Engineer: The target is an XRE family transcriptional regulator: MTYIDPVKWQEAQQAIRQQMLAQPRGYQARLAEKLGRTPGFVHQLAKGLVPIPVEHLDTILESLGLEYDVTIRPKTSSPESQI

The starting binder is an antibody Fv, with each chain numbered sequentially: VH: EVQLVQSGAEVKEPGSSVKVSCKASGGSFAMSAISWVRQAPGQGLEWMGVIDIFLGTANYAQKFQGRVTITADESTTTVYMELSSLRSDDTALYYCARLRRILTPSGTIYNYFDPWGQGTLVTVSS VL: AIRMTQSPSSLSASVGDRVTITCRASQSISSSLNWYQQKPGKAPKVLIYGASRLQSGVPSRFSGSGSGTDFTLTISRLQPEDFATYYCQQAYSSETSFGGGTKVEIK

Computed backbone of the complex, before any changes:
Amino acid sequence: MTYIDPVKWQEAQQAIRQQMLAQPRGYQARLAEKLGRTPGFVHQLAKGLVPIPVEHLDTILESLGLEYDVTIRPKTSSPESQI
Amino acid sequence: EVQLVQSGAEVKEPGSSVKVSCKASGGSFAMSAISWVRQAPGQGLEWMGVIDIFLGTANYAQKFQGRVTITADESTTTVYMELSSLRSDDTALYYCARLRRILTPSGTIYNYFDPWGQGTLVTVSS
Amino acid sequence: AIRMTQSPSSLSASVGDRVTITCRASQSISSSLNWYQQKPGKAPKVLIYGASRLQSGVPSRFSGSGSGTDFTLTISRLQPEDFATYYCQQAYSSETSFGGGTKVEIK
């Protein structure tokens, strides 16, 4: 990811959390194992009490069977557009 | 570049069962969802069900509930579809297909099948 | 299950023609509508997802439109490789379903 629109990212995160909450029993515990984190941490992610960490994003998306459709833009206005 | 390769054609007697395999290569099998879709000769496409590999849970079309079982073996990256109590109108090409789910920046999720296996012809003789 | 009615069931067209295929859902499916192409002896291939989103690698002569219950697939300049059967699919409900197909034949 070279750039994510901050407003769009909040909407995408909300959708991810809704998908996590819709999963059947055992999902959060299994995700915690895959992340190397506690079930309490995953519960906080699903409830929106902590932001989704960038280092876990790919694993969380994969656990939901999701691919994130991001448009790559030229580096002119991205907060992360440093060299 | 996920690829799905299915087992070979089968000829079955009415009342028996068939188990078709779908071996996946490429991508993350444990994080995949695989659907089964059949096509009777000269007819359209009919969805049968899906398995979520991460959770190991399957969901079936109402028409096939009670006759179809979809399972997965992570060690061989293979999904199986078993259809029981076969009858002549079960003669069809059976496809497996990976369910893709695309999350957009607006939070909308779209889904579709890509890729598909090559198909397995199951013929139920009278 | 949501019924998908596809029309026409077949059509004849010449290379270069503009071809339009329609799909109607028995209830609103928002924009959760996909289009597939299938050639004889081959598995289906996705062309359009989410009513109007072109899949990577699909030629831009294919386009999709519609929302709610009425959807259209358009081929702006039919090519020889486009003679095939086309299927719509609603991806709105957990029990997905397909239209009956439209066979596009050479005139």

How does it sit?

Analyst: All structures and outcomes here are computed, not measured, with each effect resting on a model's assessment of the interface. Heavy CDR-H3 runs along the target's E67–D69 strand, where heavy R101 and L103 form backbone hydrogen bonds. Heavy R100 makes a salt bridge with target E67, and light R53 makes one with target D69. In CDR-H2, heavy F54 and L55 rest against target Y27, while heavy M31 in CDR-H1 meets target K34 and E62. This design is the first baseline.

Engineer: What does heavy R101H do in CDR-H3?

Analyst: The mutant is a poorer predicted binder. Arginine hydrogen-bonds to target Q19 and the backbone of target L64. Histidine keeps the packing on target L66 and the backbone pairing with E67, but loses both of those other bonds, probably because it lacks the reach.

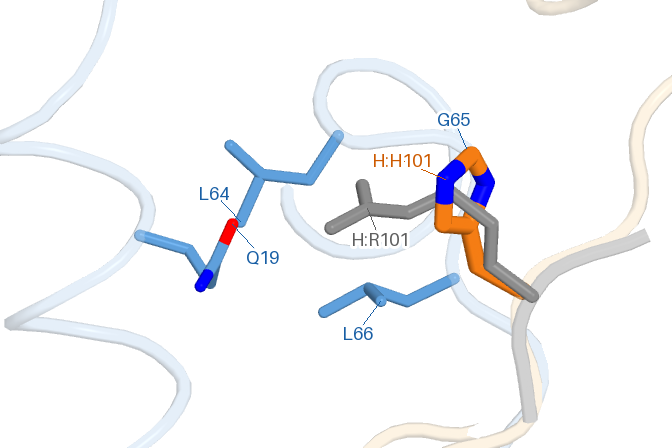
Heavy R101H near target Q19, L64 and L66, with the old side chain gray, the new one orange and target residues blue. Dashes in these pictures mark polar contacts in a single prediction; the text follows the consensus of the predictions, so the two can differ.

Engineer: What about heavy F29S+F54L+G107V, one mutation in each heavy CDR?

Analyst: That is predicted to destabilize the complex severely. Heavy F54 packs against target Y27, R30 and S63, with a backbone hydrogen bond to R30, whereas leucine only grazes the surface. Heavy V107 presses on target E11 and A12, which glycine hardly reaches, and heavy 29 has no stable contact either way. Heavy L55 also loses target Y27, and heavy P105 loses target K8. Losing the ring and crowding the helix are both plausible causes.

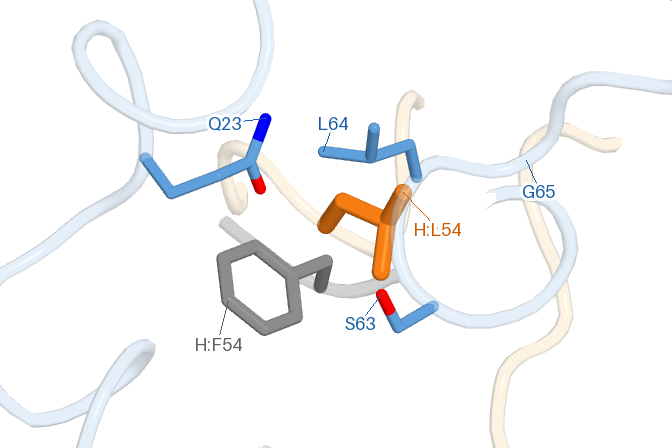
Heavy F54L near target Q23, S63 and L64, with the old binder laid onto the new pose.

Engineer: And heavy I102Y+L103R with light R53H?

Analyst: The combination is predicted to be very harmful, and the model cannot place it reliably. In the baseline, heavy I102 lies over target E67 and D69, heavy L103 packs on target I16 and Y68, and light R53 pairs with target D69. Burying a charge at heavy 103 could be costly, but three strand contacts change at once.

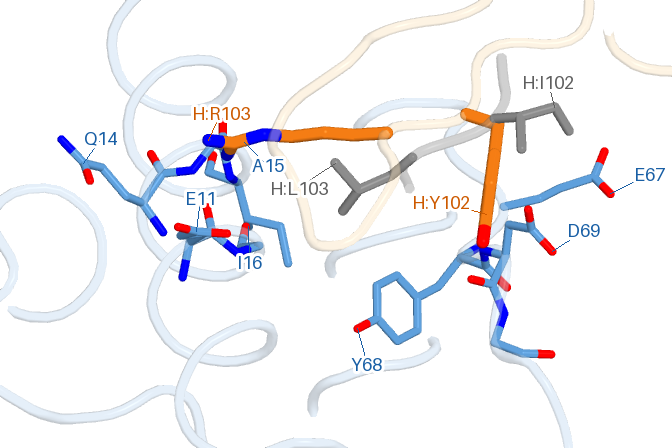
Heavy L103R+I102Y near target I16, E67, Y68 and D69, with the mutant laid onto the earlier pose.

Engineer: How does heavy M31I in CDR-H1 fare?

Analyst: It is a better predicted binder and becomes the baseline. Methionine lies against target K34 and E62, while the shorter, branched isoleucine makes no lasting contact. Elsewhere, heavy L103 gains packing on target L66, and heavy P105 on target Y68. The benefit may be indirect, with CDR-H3 settling more snugly.

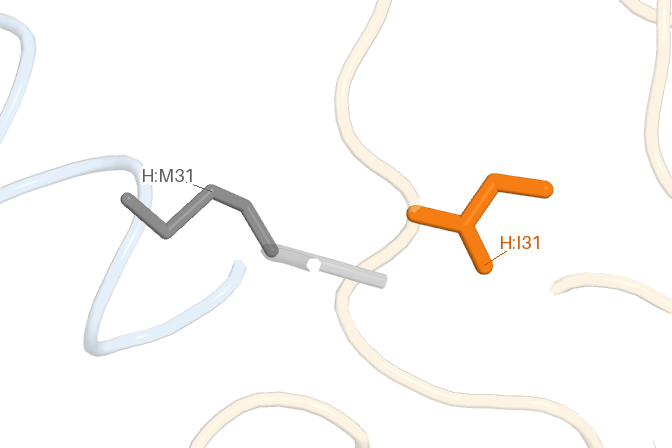
Heavy M31I, with the old binder laid onto the new pose and no target residue close enough to draw.

Engineer: What happens with heavy F54Y+L103Y+P105E?

Analyst: This mutant is a much poorer predicted binder, with no dependable pose. Baseline heavy F54 sits among target Y27, R30, L31, K34 and S63, and heavy L103 and P105 share target Y68. Each replacement adds a polar group to a packed surface, which may be unfavorable, though none can be singled out.

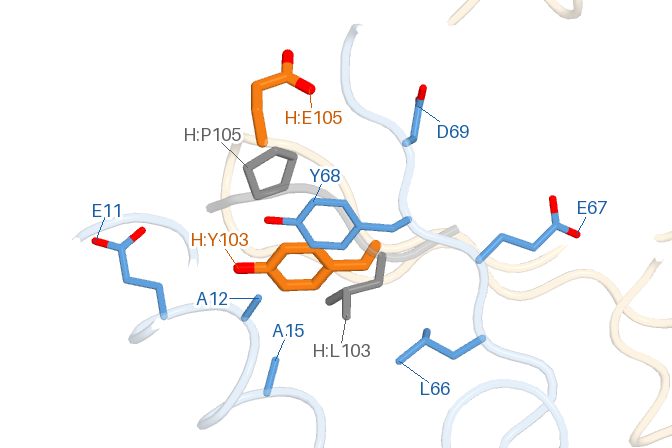
Heavy L103Y+P105E near target A12, L66 and Y68.

Engineer: How about heavy A30N+S32Y+R101N?

Analyst: Together they are predicted to destabilize the complex. Heavy 30 trades packing on target E62 for a glancing touch on K34, and heavy 32 loses its faint contact with target E62 and G65. Like histidine, asparagine at heavy 101 keeps the strand pairing but misses target Q19 and L64. That shared loss suggests arginine's reach matters, although the CDR-H1 mutations may contribute.

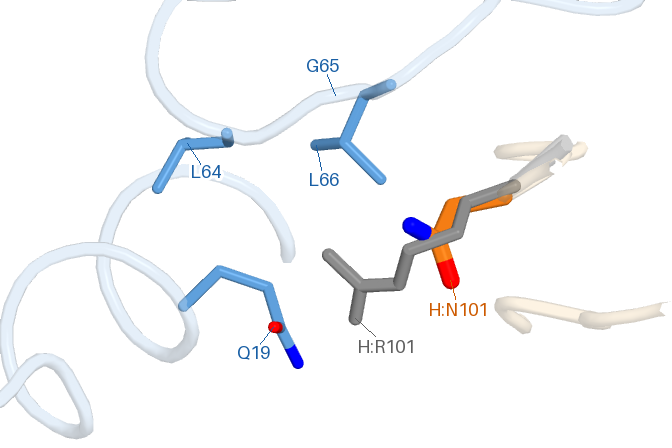
Heavy R101N near target Q19, L64 and L66.

Engineer: What of heavy L103F+P105N+I109P, all in CDR-H3?

Analyst: The set is predicted to be highly harmful, and its placement is uncertain. It replaces the leucine against target I16, L66 and Y68, the proline against target K8 and Y68, and the isoleucine against target Q19 and L66. Removing one proline and adding another could reshape the loop, but that is only an inference.

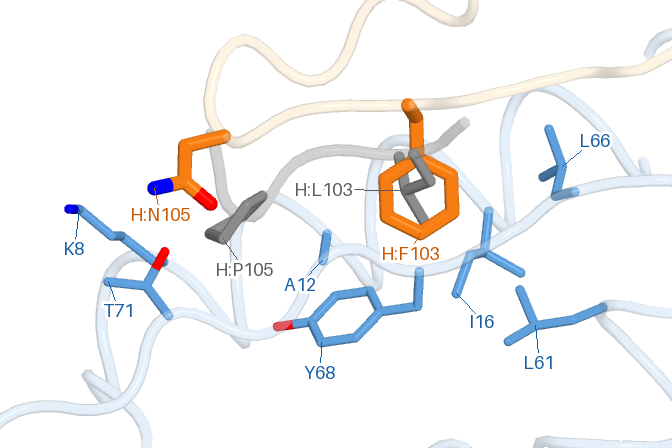
Heavy L103F+P105N near target K8, I16, L66 and Y68.

Engineer: And heavy R100W+L103S+G107D in the same loop?

Analyst: The result is a far poorer predicted binder, for which no trustworthy pose emerges. Tryptophan cannot reproduce heavy R100's salt bridge with target E67, serine offers little of leucine's nonpolar surface, and aspartate brings a negative charge to a position near target E11. Any of these could matter.

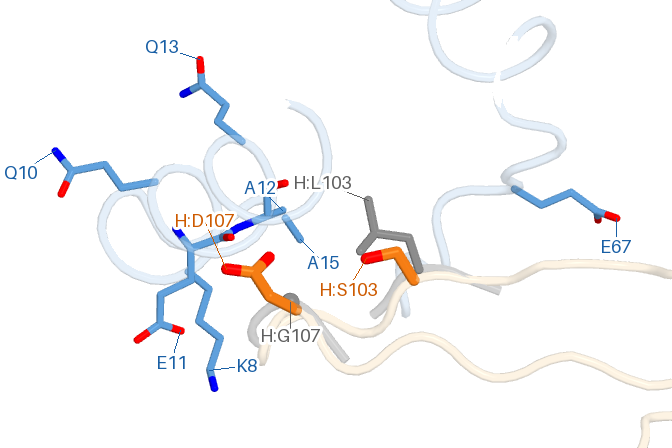
Heavy L103S+G107D near target E11, A12, A15 and E67, with the mutant laid onto the earlier pose.

Engineer: What does heavy A30G do in CDR-H1?

Analyst: It is predicted to be harmless, with no real gain, so the baseline stays. Alanine's methyl group rests on target E62, and glycine merely brushes it. That small contact appears dispensable.

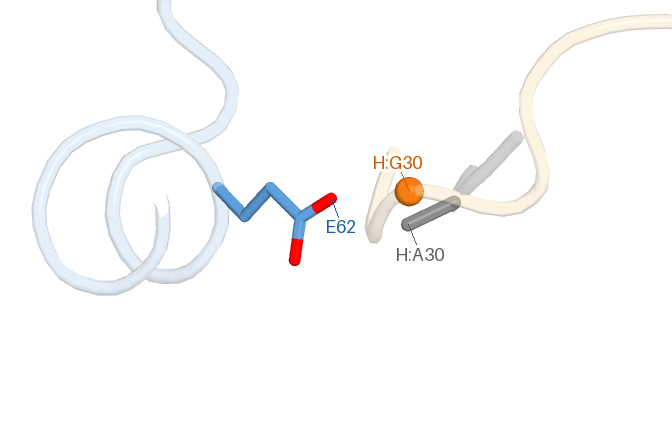
Heavy A30G beside target E62.

Engineer: How does heavy L55F in CDR-H2 turn out?

Analyst: It is predicted to be harmful. Phenylalanine keeps leucine's packing on target P24 and Y27 and adds Q23, but neighboring heavy F54 loses target L31. The larger ring may nudge its neighbor out of place, at a cost the extra contact does not repay.

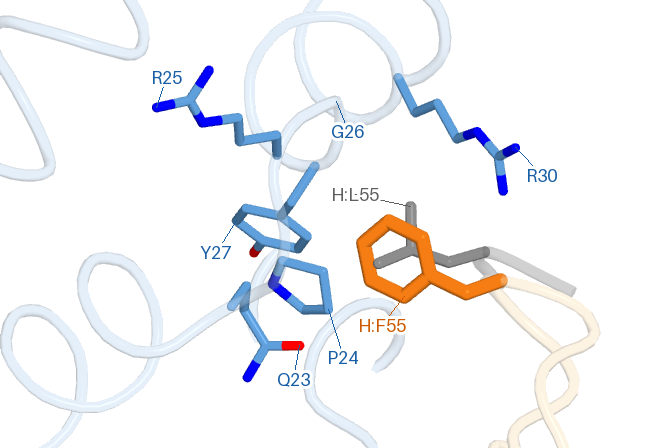
Heavy L55F near target Q23, P24 and Y27.

Engineer: What about heavy S106T in CDR-H3?

Analyst: Predicted binding is essentially unchanged, and the mutation is not kept. Serine skims target K8 and E11, and threonine skims only E11. Heavy P105 loses its packing on target Y68, apparently at little cost. This peripheral position seems to have room for an extra methyl group.

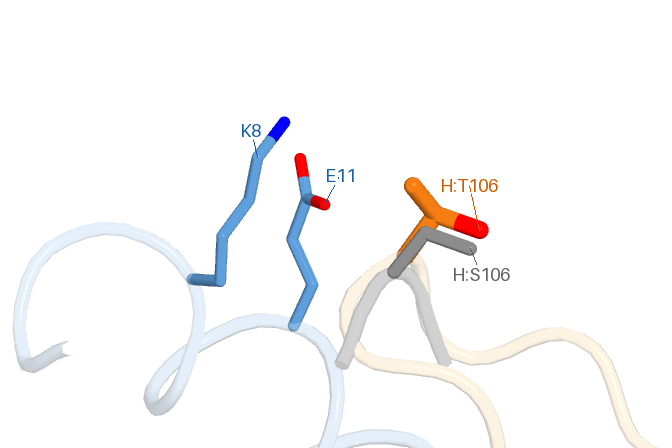
Heavy S106T near target K8 and E11.

Engineer: And heavy G107D by itself?

Analyst: Alone, it is predicted to destabilize the complex greatly. Glycine just grazes the target helix at E11, A12 and A15, while aspartate packs against A15. Repulsion from target E11 is possible. Since valine here also appears in a much poorer mutant, limited room or a need for glycine's backbone flexibility may be the broader explanation.

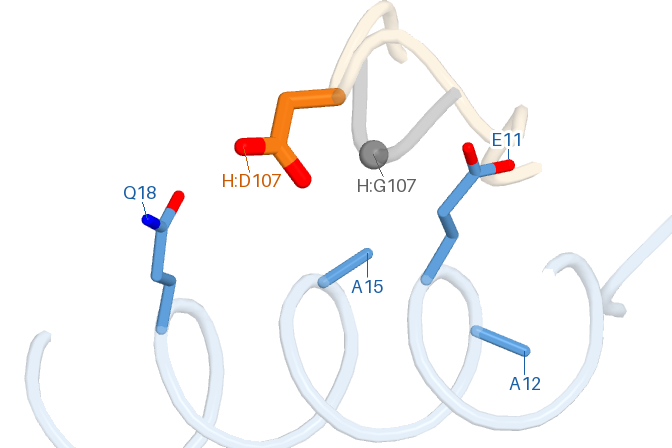
Heavy G107D near target E11, A12 and A15.

Engineer: What comes of heavy A33H+D52M+I53A, across CDR-H1 and CDR-H2?

Analyst: They are predicted to stabilize the complex, and all three join heavy M31I in the baseline. Their own contacts explain little. Heavy H33 lightly touches target L64 and G65, which alanine does not, heavy 52 gives up a faint contact with target Q23, and heavy 53 has no persistent contact before or after.

Around them, heavy F29 gains packing on target E62 and E67, and heavy T104 on target I72. Heavy I102 loses target D69, and heavy L103 loses target L66. Light R53 leaves its salt bridge with target D69 and now lies against target I72 and K75, hydrogen-bonding to the R73 backbone. The loops may be seated differently, but no single mutation can take the credit.

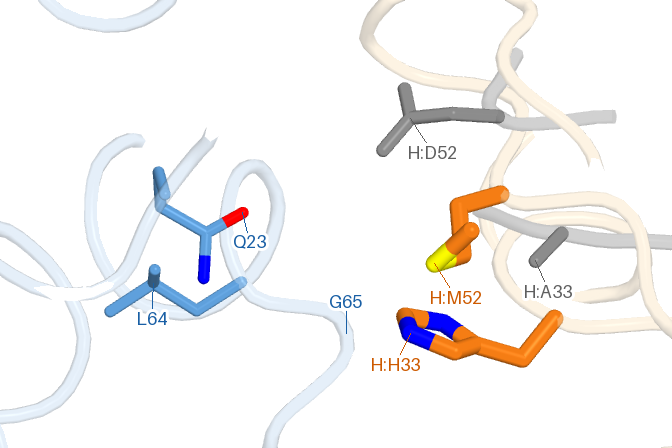
Heavy A33H+D52M near target Q23, L64 and G65.

Engineer: What about heavy R100N+R101Y+G107W?

Analyst: That mutant is a much poorer predicted binder, and its pose shifts. Heavy N100 loses the salt bridge with target E67. Heavy Y101 packs on target Q19, L64 and L66 but makes none of arginine's hydrogen bonds, even the backbone one. Heavy W107 packs on target K8, E11 and A12 and hydrogen-bonds to E11. Heavy H33 and M52 gain contacts, while heavy F29 loses target E62 and E67, and heavy F54 loses target Y27. The new contacts seem unable to replace the original anchors.

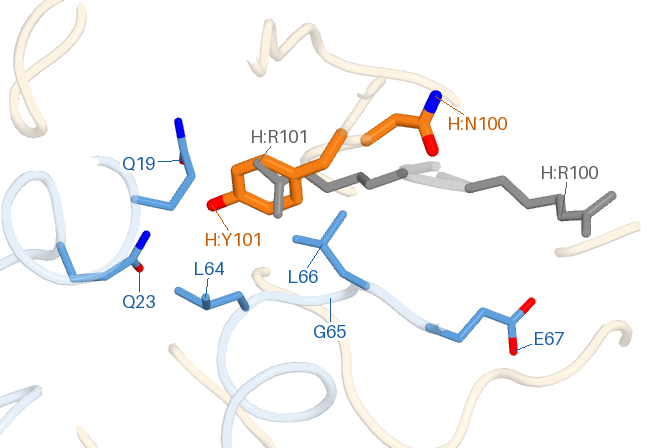
Heavy R101Y+R100N near target Q19, L64, L66 and E67.

Engineer: And heavy R101Y+L103M with light R53T?

Analyst: A large destabilization of the complex is predicted. Tyrosine keeps the strand pairing here but lacks the bonds to target Q19 and L64. Methionine preserves leucine's contacts and adds target L66, while light T53 lets go of target I72, R73 and K75. Heavy F29, T104 and P105 also shed contacts. The two missing arginines are the likelier cause, though neither is isolated here.

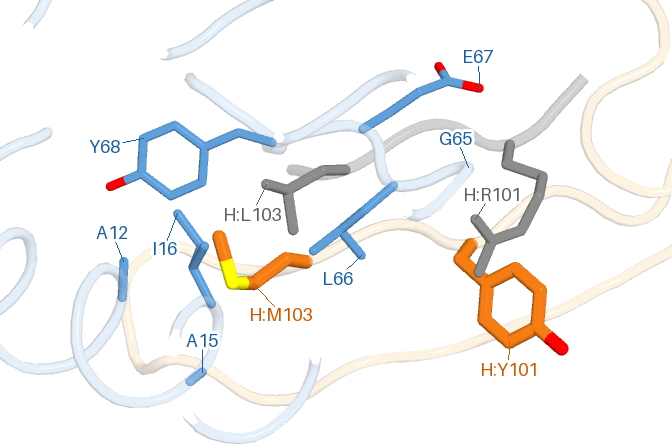
Heavy L103M+R101Y near target I16, L66, E67 and Y68.

Engineer: How does heavy F54I in CDR-H2 compare?

Analyst: It is predicted to be harmful. Isoleucine retains the backbone hydrogen bond to target R30 and the packing on K34 and S63, but no longer packs on Y27, R30 or L31. Heavy R101 picks up target G65 without making up the difference. A broad, flat ring seems to fill this site better than a branched chain.

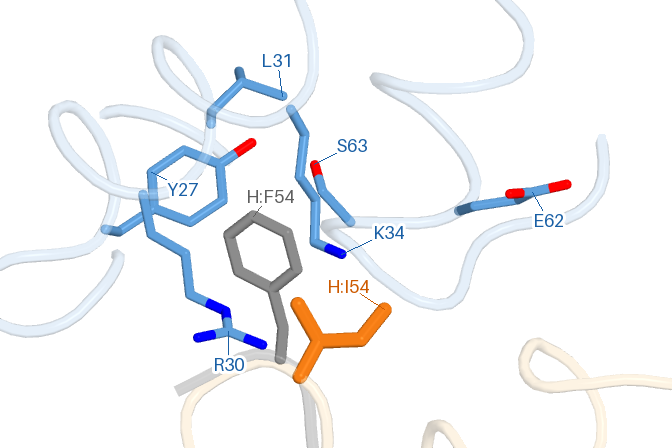
Heavy F54I near target Y27, R30, L31, K34 and S63.

Engineer: Which design comes out best overall?

Analyst: Heavy M31I+A33H+D52M+I53A, with the light chain unchanged, is a far better predicted binder than the start, and its interface is modelled with confidence. Its sequence is: VH: EVQLVQSGAEVKEPGSSVKVSCKASGGSFAISHISWVRQAPGQGLEWMGVIMAFLGTANYAQKFQGRVTITADESTTTVYMELSSLRSDDTALYYCARLRRILTPSGTIYNYFDPWGQGTLVTVSS VL: AIRMTQSPSSLSASVGDRVTITCRASQSISSSLNWYQQKPGKAPKVLIYGASRLQSGVPSRFSGSGSGTDFTLTISRLQPEDFATYYCQQAYSSETSFGGGTKVEIK

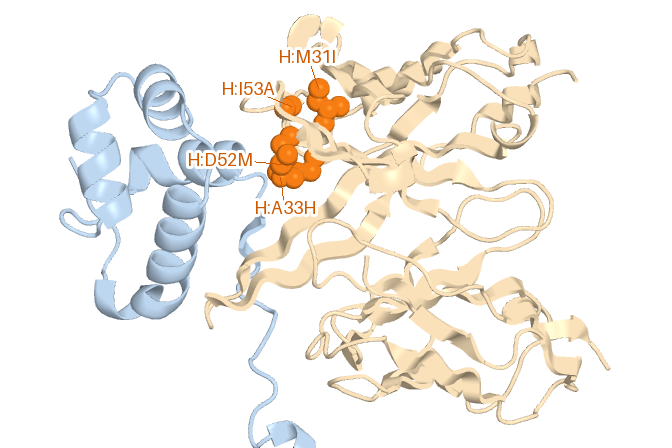
The whole final complex, with the target pale blue, the binder pale orange and side chains that differ from the start as orange spheres.

Engineer: So what does this target want from a binder?

Analyst: The predictions favor a CDR-H3 paired with the target's E67–D69 strand, with arginine at heavy 101 reaching target Q19 and L64. They favor phenylalanine at heavy 54 between the target helices, leucine beside it at heavy 55, and glycine at heavy 107. Mutants that change only one position support each of these choices.

Evidence from combinations also points to keeping heavy R100 against target E67, a flexible nonpolar side chain such as leucine at heavy 103, and light R53 near target I72–K75. The predicted gains come from heavy I31 and the heavy H33, M52 and A53 group, which hardly touch the target and may help position the loops. The predictions argue against shortening heavy 101, removing the ring at heavy 54, enlarging heavy 55, or adding bulk or negative charge at heavy 107, even when new contacts appear.